# A nanobody against a Pedobacter GxxExxY protein

The target was a GxxExxY protein from an unclassified Pedobacter, possibly a single domain of it: MVLINIEMKIHRHLGKNLNAGLYKHAFEAELSDKAISFVANKQYDVNYNGVILNYKFHVDFLVEDDVLVIVKSSRQTLDAIETSVYQKLVTPKPKTVLIINFYEDLLQFKKIIIND

The starting binder was a 124-residue nanobody: QVQLQESGGGLVQAGGSLKLSCTASGLVDSLVMMGWFRQIARKKREFVASITTFNNATNYLDSVKGRFIISRDDAKNTLYLQMNSLKPEDTAVYYCAASDIYSNPEDPSKYSYWGQGTQVTVSS

Backbone model:
């Protein structure tokens, strides 16, 4: 809840269709200002049949060990994003994934609940 | 995924009221936006009202403002549309819609899940 309000604030202040990095830095600043704990550029090990691969899966943010946040600023529609990747490859599993796109005049986001 | 079931439609005289219900089941915790649309035969589906699940922000078609009230009961996973001061022009099939994506609430293409519809008929 708080995270969506933060992203809406960022969208109102910065506007649409800027580099995704700018929105990521604004999000870091807002989280720090509100004393919300997070890990930026969170790395995950990939386990394939019991073997940890020599490959790291990266996501933009893990907030309070609970919510993955992915920041986009692109024409790609949110329904076209392969969200099963986050459900399959991320260990330990967070409870929620938020995918946020700053491309349009209205902020767009998708919420994914991960069960067990 | 998410299944939506409307109820509460029917025949009513002009000036009357109806309350529509839409019960959501399945992965309901993923929903961020819900709404009502209506369709008269041979016309495009028209936005009526929407509500967000994360802050209960509402939006209404101008012609229904002050007459229709959208609301949610989160505990029952139910969306409502209280329709007051009904006019013959409100006659339509009313559809419940929902999405796990927040975007333009007035655009029916932005809703992933739809009910089967309930008929509302307002006689003069």
């Amino acid at each position: 809840m708080v995270l969506i309000n933060i992203e809406m604030k960022i969208h109102r202040h910065l506007g649409k269709n800027l580099n995704a990095g700018l929105y990521k830095h604004a999000f870091e600043a807002e989280l720090s200002d509100k004393a919300i704990s997070f890990v930026a550029n969170k790395q995950y090990d990939v386990n394939y049949n019991g073997v940890i691969l020599n490959y790291k899966f990266h996501v933009d943010f893990l907030v309070e060990d609970d919510v993955l946040v992915i920041v986009k600023s692109s024409r790609q529609t949110l329904d076209a994003i392969e969200t099963s990747v986050y459900q399959k490859l991320v260990t330990p599993k967070p409870k929620t994934v938020l995918i946020i796109n700053f491309y349009e005049d209205l902020l767009q986001f998708k919420k994914i609940i991960i069960n067990d | 995924q998410v299944q939506l079931q409307e109820s509460g439609g029917g025949l009513v005289q002009a000036g009357g009221s109806l309350k529509l219900s839409c019960t959501a089941s399945g992965l309901v915790d993923s929903l961020v936006m819900m709404g009502w649309f209506r369709q008269i035969a041979r016309k495009k589906r028209e936005f009526v009202a929407s509500i967000t699940t994360f802050n209960n922000a509402t939006n209404y078609l101008d012609s229904v403002k002050g007459r229709f009230i959208i609301s949610r009961d989160d505990a029952k996973n139910t969306l409502y549309l209280q329709m007051n001061s009904l006019k013959p022009e409100d006659t339509a099939v009313y559809y419940c819609a929902a999405s796990d994506i927040y975007s333009n609430p007035e655009d029916p293409s932005k809703y992933s899940y739809w009910g089967q519809g309930t008929q509302v008929t307002v006689s003069s």

The site combined a target strand, Q108 to I113, with helical residues I4, M8 and E82 and loop residues including M1 and E104 to L107. The binder's CDR3 ran along the strand, with D100 and Y102 making backbone hydrogen bonds to target K111 and F109. Binder V32 in CDR1 lay against F109 and K111, while F54 in CDR2 covered I4, M8 and F109.

Residues are numbered sequentially along each chain, not by an antibody scheme. All structures and binding effects described here were inferred by computation, not observed.

## CDR3 along the target strand

The first round introduced Y102I, and predicted affinity was much lower than that of the starting design. The tyrosine had rested against target M8, L106 and F109, whereas the isoleucine variant could not be placed reliably. A shorter, β-branched side chain probably could not cover this hydrophobic patch as a flat ring did.

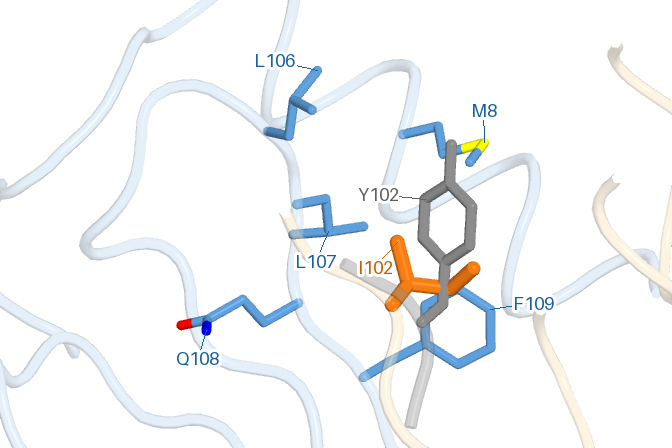
Y102I near target M8, L106 and F109, with the old side chain gray, the new one orange and target residues blue. Throughout, dashed lines are the polar contacts of just the one model drawn; some don't hold up in repeat predictions, and the text doesn't count them.

Round 2 combined I101Y and S103Y, which together were predicted to be deleterious. Binder I101 had contacted target L78, D79 and K110, and S103 had lain against Q108. With tyrosines at both positions, the binding mode became uncertain. Crowding was a possible cause, but the round could not show which ring mattered.

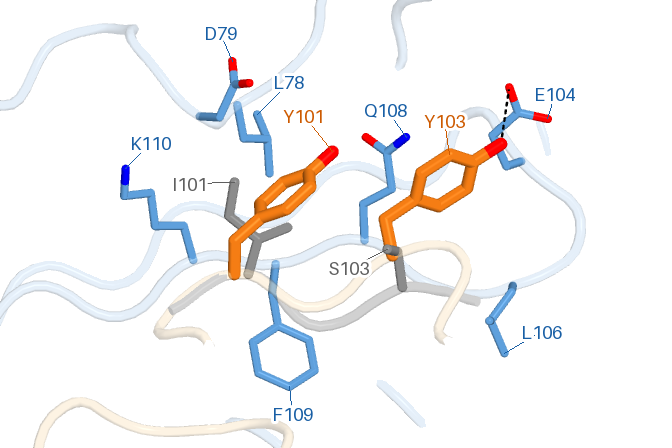
I101Y and S103Y with target L78, D79, Q108 and K110.

With V32T and S103L in round 3, predicted affinity decreased sharply. No dependable complex emerged to replace the contacts of binder V32 with target F109 and K111, or of S103 with Q108. Threonine brought a hydroxyl to a nonpolar contact and leucine added bulk beside the strand, so either could have been responsible.

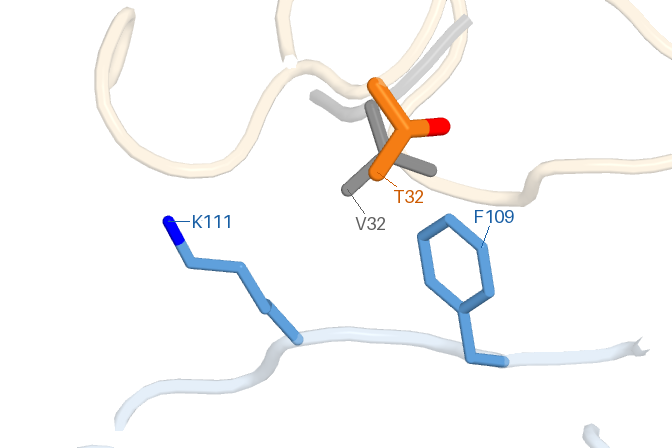
V32T beside target F109 and K111.

Round 4 tested S103Y alone, and it was predicted to diminish binding. The serine's contact with target Q108 again gave way to an unresolved pose. This substitution was therefore enough to produce a loss like that of round 2, suggesting that position 103 poorly accommodated a large ring.

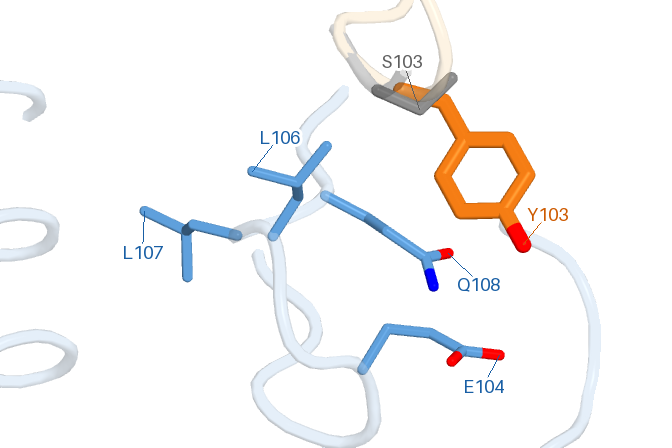
S103Y among target E104, L106 and Q108.

D100N and I101L came together in round 5, and predicted affinity was much higher. Binder N100 kept the backbone pairing with target K111, adding a further hydrogen bond to that backbone and one to E82. An aspartate would tend to repel this glutamate, whereas a neutral amide could donate to it. L101 retained the contact with K110 but gave up L78 and D79. The amide offered the more obvious explanation, although neither substitution was isolated. Both were carried forward in what became the current lead.

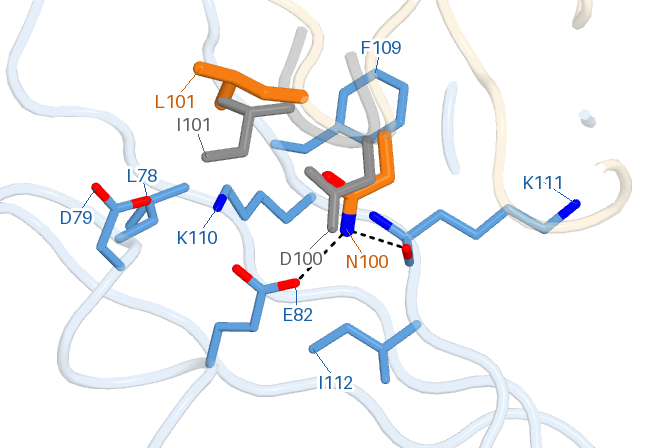
D100N and I101L with target L78, D79, E82, K110 and K111.

## The CDR1 and CDR2 margins

In round 6, S30E with N100V was predicted to be severely damaging. Binder S30 had only grazed target K111 and I113, while N100 had linked E82 and K111. The variant had no trustworthy pose. Valine could not supply the amide's hydrogen bonds, though the larger, charged residue at position 30 may also have contributed.

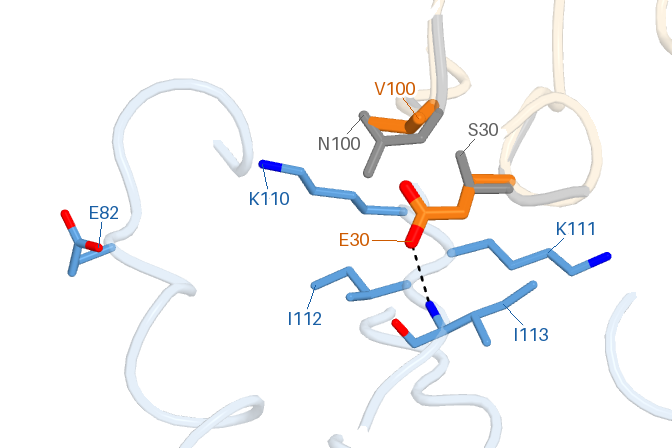
N100V and S30E near target E82, K111 and I113.

The next pair, D29N and N104T, was predicted to be neutral and was not retained. Binder residue 29 held its hydrogen bond to target K111 through the backbone, so that bond did not need the acidic side chain. Binder T104, like the asparagine before it, only brushed L106.

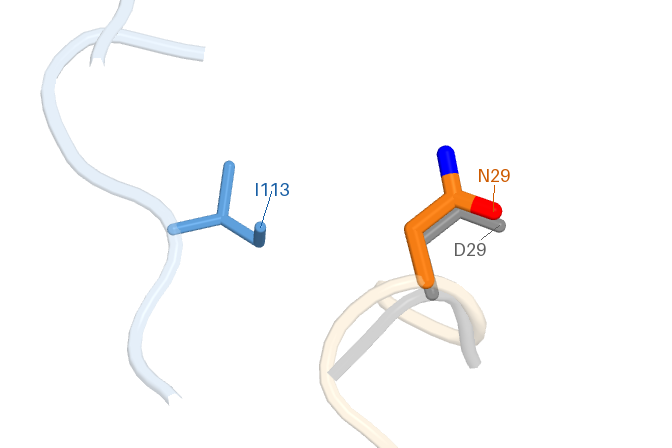
D29N beside target I113.

Round 8 made the substitution N55D, leaving predicted affinity essentially unchanged. A faint contact between this CDR2 residue and target M1 disappeared, while binder L101 picked up Q108. Position 55 seemed peripheral enough to accept a charge, and the current lead kept its asparagine.

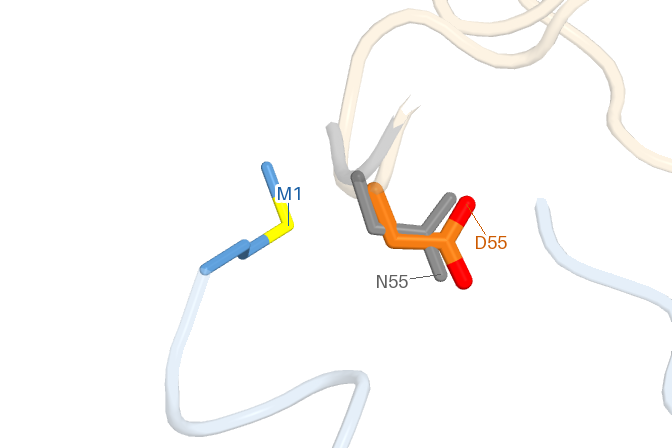
N55D next to target M1.

For S30F, in round 9, predicted affinity was far lower. The phenylalanine settled against target K111 and I113, which the serine had scarcely reached, and binder N100 gained a contact with K110. These added contacts did not explain the loss. One possibility was that the ring strained CDR1 or its fit against the strand.

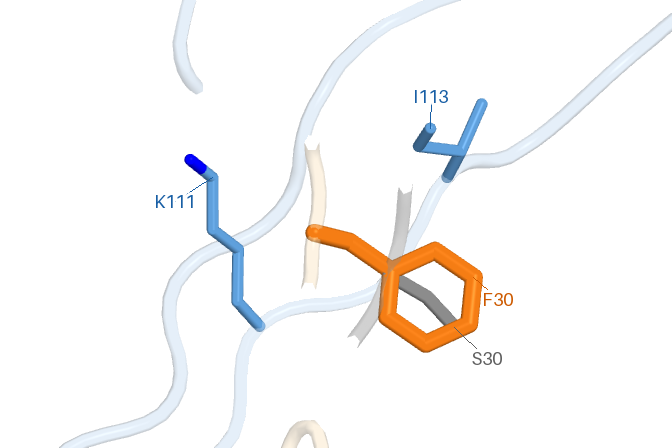
S30F with target K111 and I113.

## The hydrophobic patch and the strand's lysines

Round 10 brought L101K, Y102L and S103G, a combination predicted to diminish binding greatly. In the current lead, these binder positions had engaged target K110, the patch around F109 and, by a hydrogen bond, Q108. The variant's position on the target could not be established. Each change had a plausible cost: lysine faced another lysine, leucine removed the ring, and glycine removed a hydroxyl and loosened the backbone.

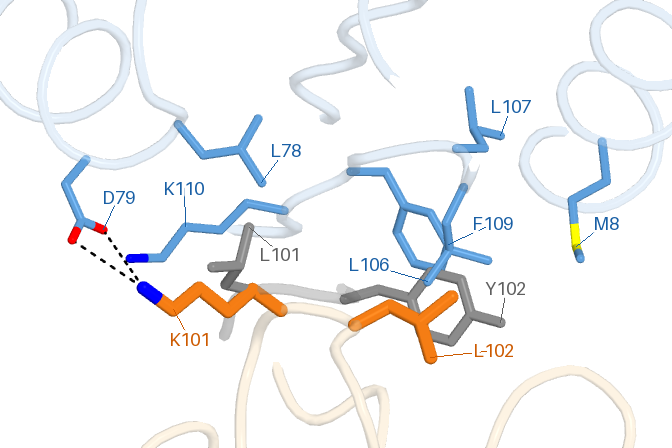
Y102L and L101K near target M8, L106, F109 and K110.

Predicted affinity increased in round 11, with L27K, D29L and Y102F. Binder F102 preserved the tyrosine's contacts with target M8, L106 and F109, along with its backbone pairing, so the hydroxyl appeared dispensable. L29 kept the backbone bond to K111 and added a nonpolar contact with I113. K27 came just within reach of D116, and L101 gained Q108. The benefit could not be assigned to any one substitution, and all three entered the current lead.

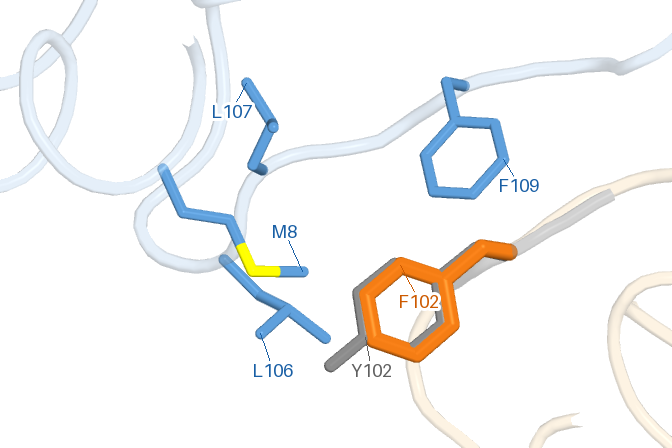
Y102F against target M8, L106, L107 and F109.

The substitutions S30L, N55R and N100V in round 12 were predicted to be strongly deleterious. The current lead had touched target K111 and I113 lightly through S30, met M1 through N55, and bonded to E82 and K111 through N100. The variant yielded no credible arrangement. As in round 6, loss of the amide coincided with added bulk at position 30, and the arginine's share was also unknown.

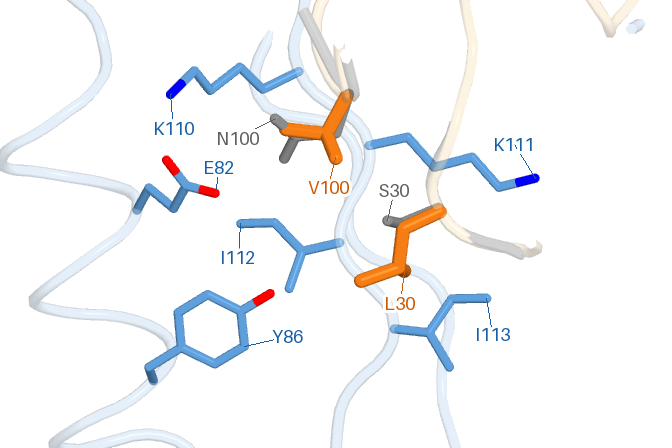
N100V and S30L near target E82, K111 and I113, with the variant laid onto the earlier design's pose.

Round 13 paired S30E with L101E, and predicted affinity decreased steeply. Binder E101 formed a salt bridge with target K110, E30 lay against I112 and I113, and both E30 and K27 bonded to the I113 backbone. However, N100 lost its hydrogen bond to E82 while gaining contact with K110, and S103 lost its bond to Q108. The new interactions apparently did not repay those losses or the cost of stripping water from the carboxylates.

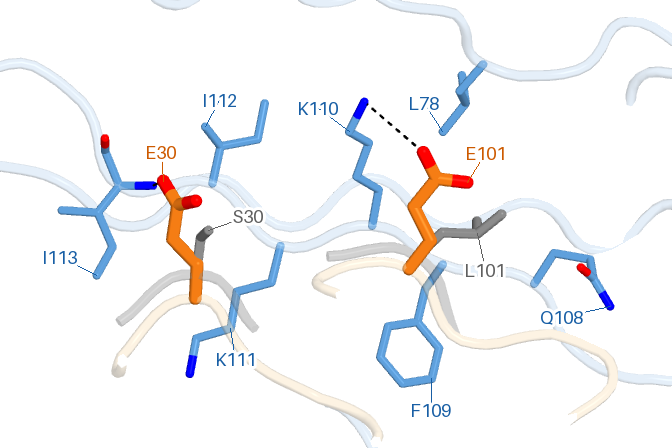
L101E and S30E with target Q108, K110, I112 and I113.

## CDR3 and its neighbouring loops

In round 14, N104Y was predicted to boost binding. The binder's asparagine had hardly reached target L106, whereas the tyrosine lay against it and hydrogen-bonded to target E104. A ring with a polar tip seemed well matched to a leucine and a glutamate lying close together. Although binder L101 lost its contact with Q108, the variant became the current lead.

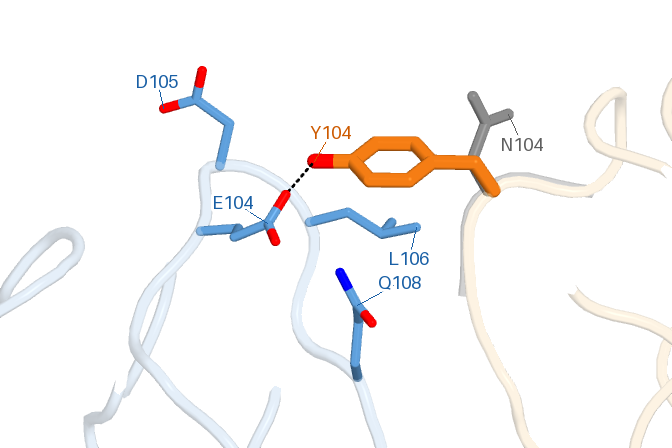
Binder N104Y beside target E104 and L106.

F54H, N100R and F102S followed in round 15, with much lower predicted affinity. Binder F54 had covered target I4, M8 and F109, F102 had covered M8, L106, L107 and F109, and N100 had bonded to E82 and K111. No convincing pose remained. Making both hydrophobic anchors more polar while replacing the compact amide with a long cation offered several inseparable explanations.

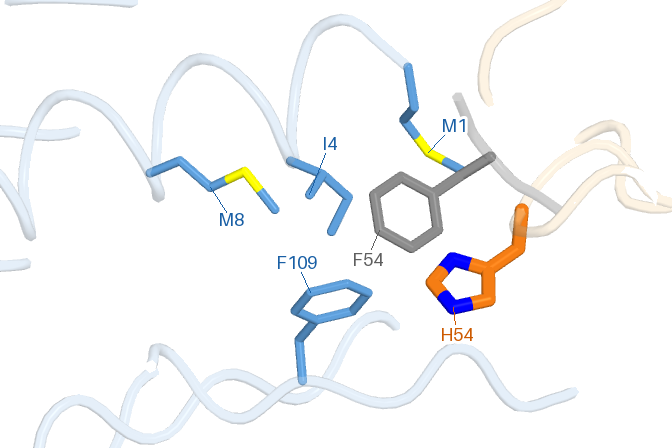
F54H near target I4, M8 and F109.

Round 16 combined L29P, S103T and Y104N, which were predicted to be highly damaging. Binder P29 lost the hold on target K111 and I113, and N104 made no stable contact in place of those with E104 and L106. T103 left Q108 and only skimmed S37, outside the original site. The binder thus appeared to have shifted, perhaps partly because proline restricts the backbone and lacks an NH donor.

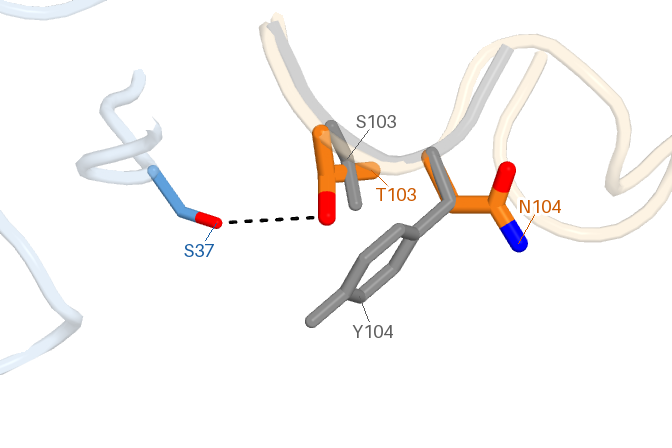
Y104N and S103T with target S37, the old binder laid onto the new pose.

With N55F and N100Q in round 17, predicted affinity was again far lower. Binder F55 extended the contact with target M1 to N5. Q100 kept the hydrogen bonds to the K111 backbone and lay against K110, but no longer bonded to E82. The extra methylene may have misplaced the amide, although a cost from the phenylalanine could not be excluded.

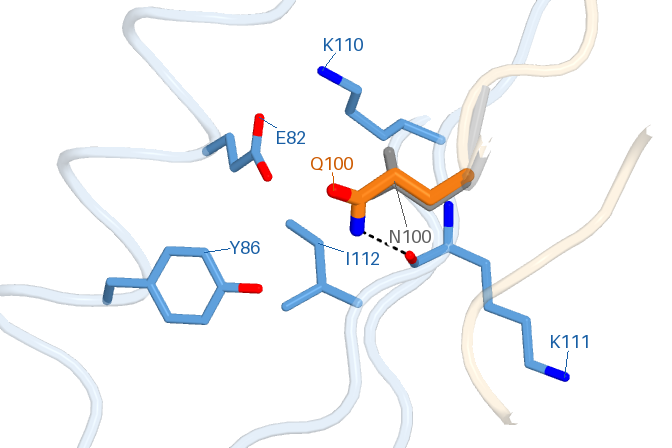
N100Q among target E82, K110 and K111.

In round 18, S30A was predicted to be tolerated, with no clear gain, and was not adopted. Alanine touched target K111 and I113 as lightly as serine had. Since every variant with a larger residue here had fared poorly, small size seemed to matter more than the hydroxyl.

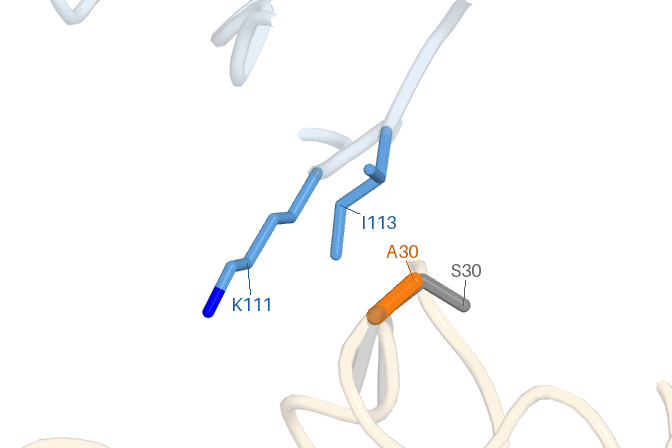
S30A beside target K111 and I113.

## The assembled interface

The best design overall came from round 14 and carried L27K, D29L, D100N, I101L, Y102F and N104Y. Its modelled interface was confident, and its predicted affinity was much higher than that of the starting nanobody.

Its sequence was: QVQLQESGGGLVQAGGSLKLSCTASGKVLSLVMMGWFRQIARKKREFVASITTFNNATNYLDSVKGRFIISRDDAKNTLYLQMNSLKPEDTAVYYCAASNLFSYPEDPSKYSYWGQGTQVTVSS

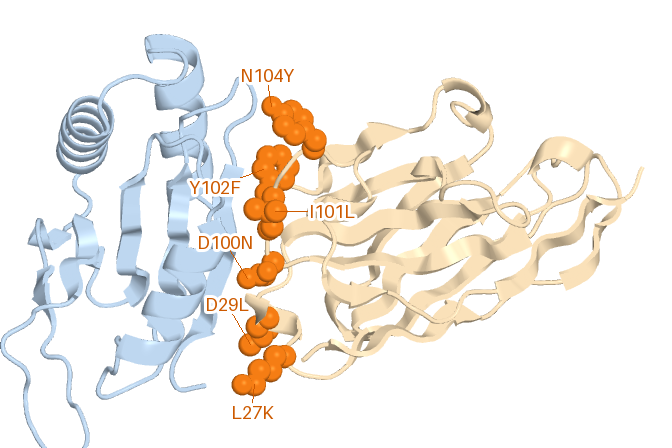
The whole final complex, with the target pale blue, the binder pale orange and side chains that differ from the start shown as orange spheres.

The predictions favored a CDR3 paired by its backbone with target F109 and K111. They favored an asparagine at binder position 100 to reach target E82, an aromatic ring at 102 over M8, L106, L107 and F109, and a tyrosine at 104 to span target L106 and E104. Binder L29, V32, F54 and L101 supplied nonpolar contacts with target I113, F109, I4 and K110, respectively, although their separate contributions were never tested. Small side chains suited position 30 and, as serine, position 103 beside Q108.

The changes to avoid, according to the predictions, were bulk at binder positions 30 and 103 and loss of the ring at 102. Replacing N100, putting a charge at 101 or proline at 29, and making 32 or 54 more polar were also disfavored, though only in combination with other substitutions. Added contacts, even a salt bridge, did not by themselves raise predicted affinity, and the favored designs kept the hydrogen bond to target E82 intact.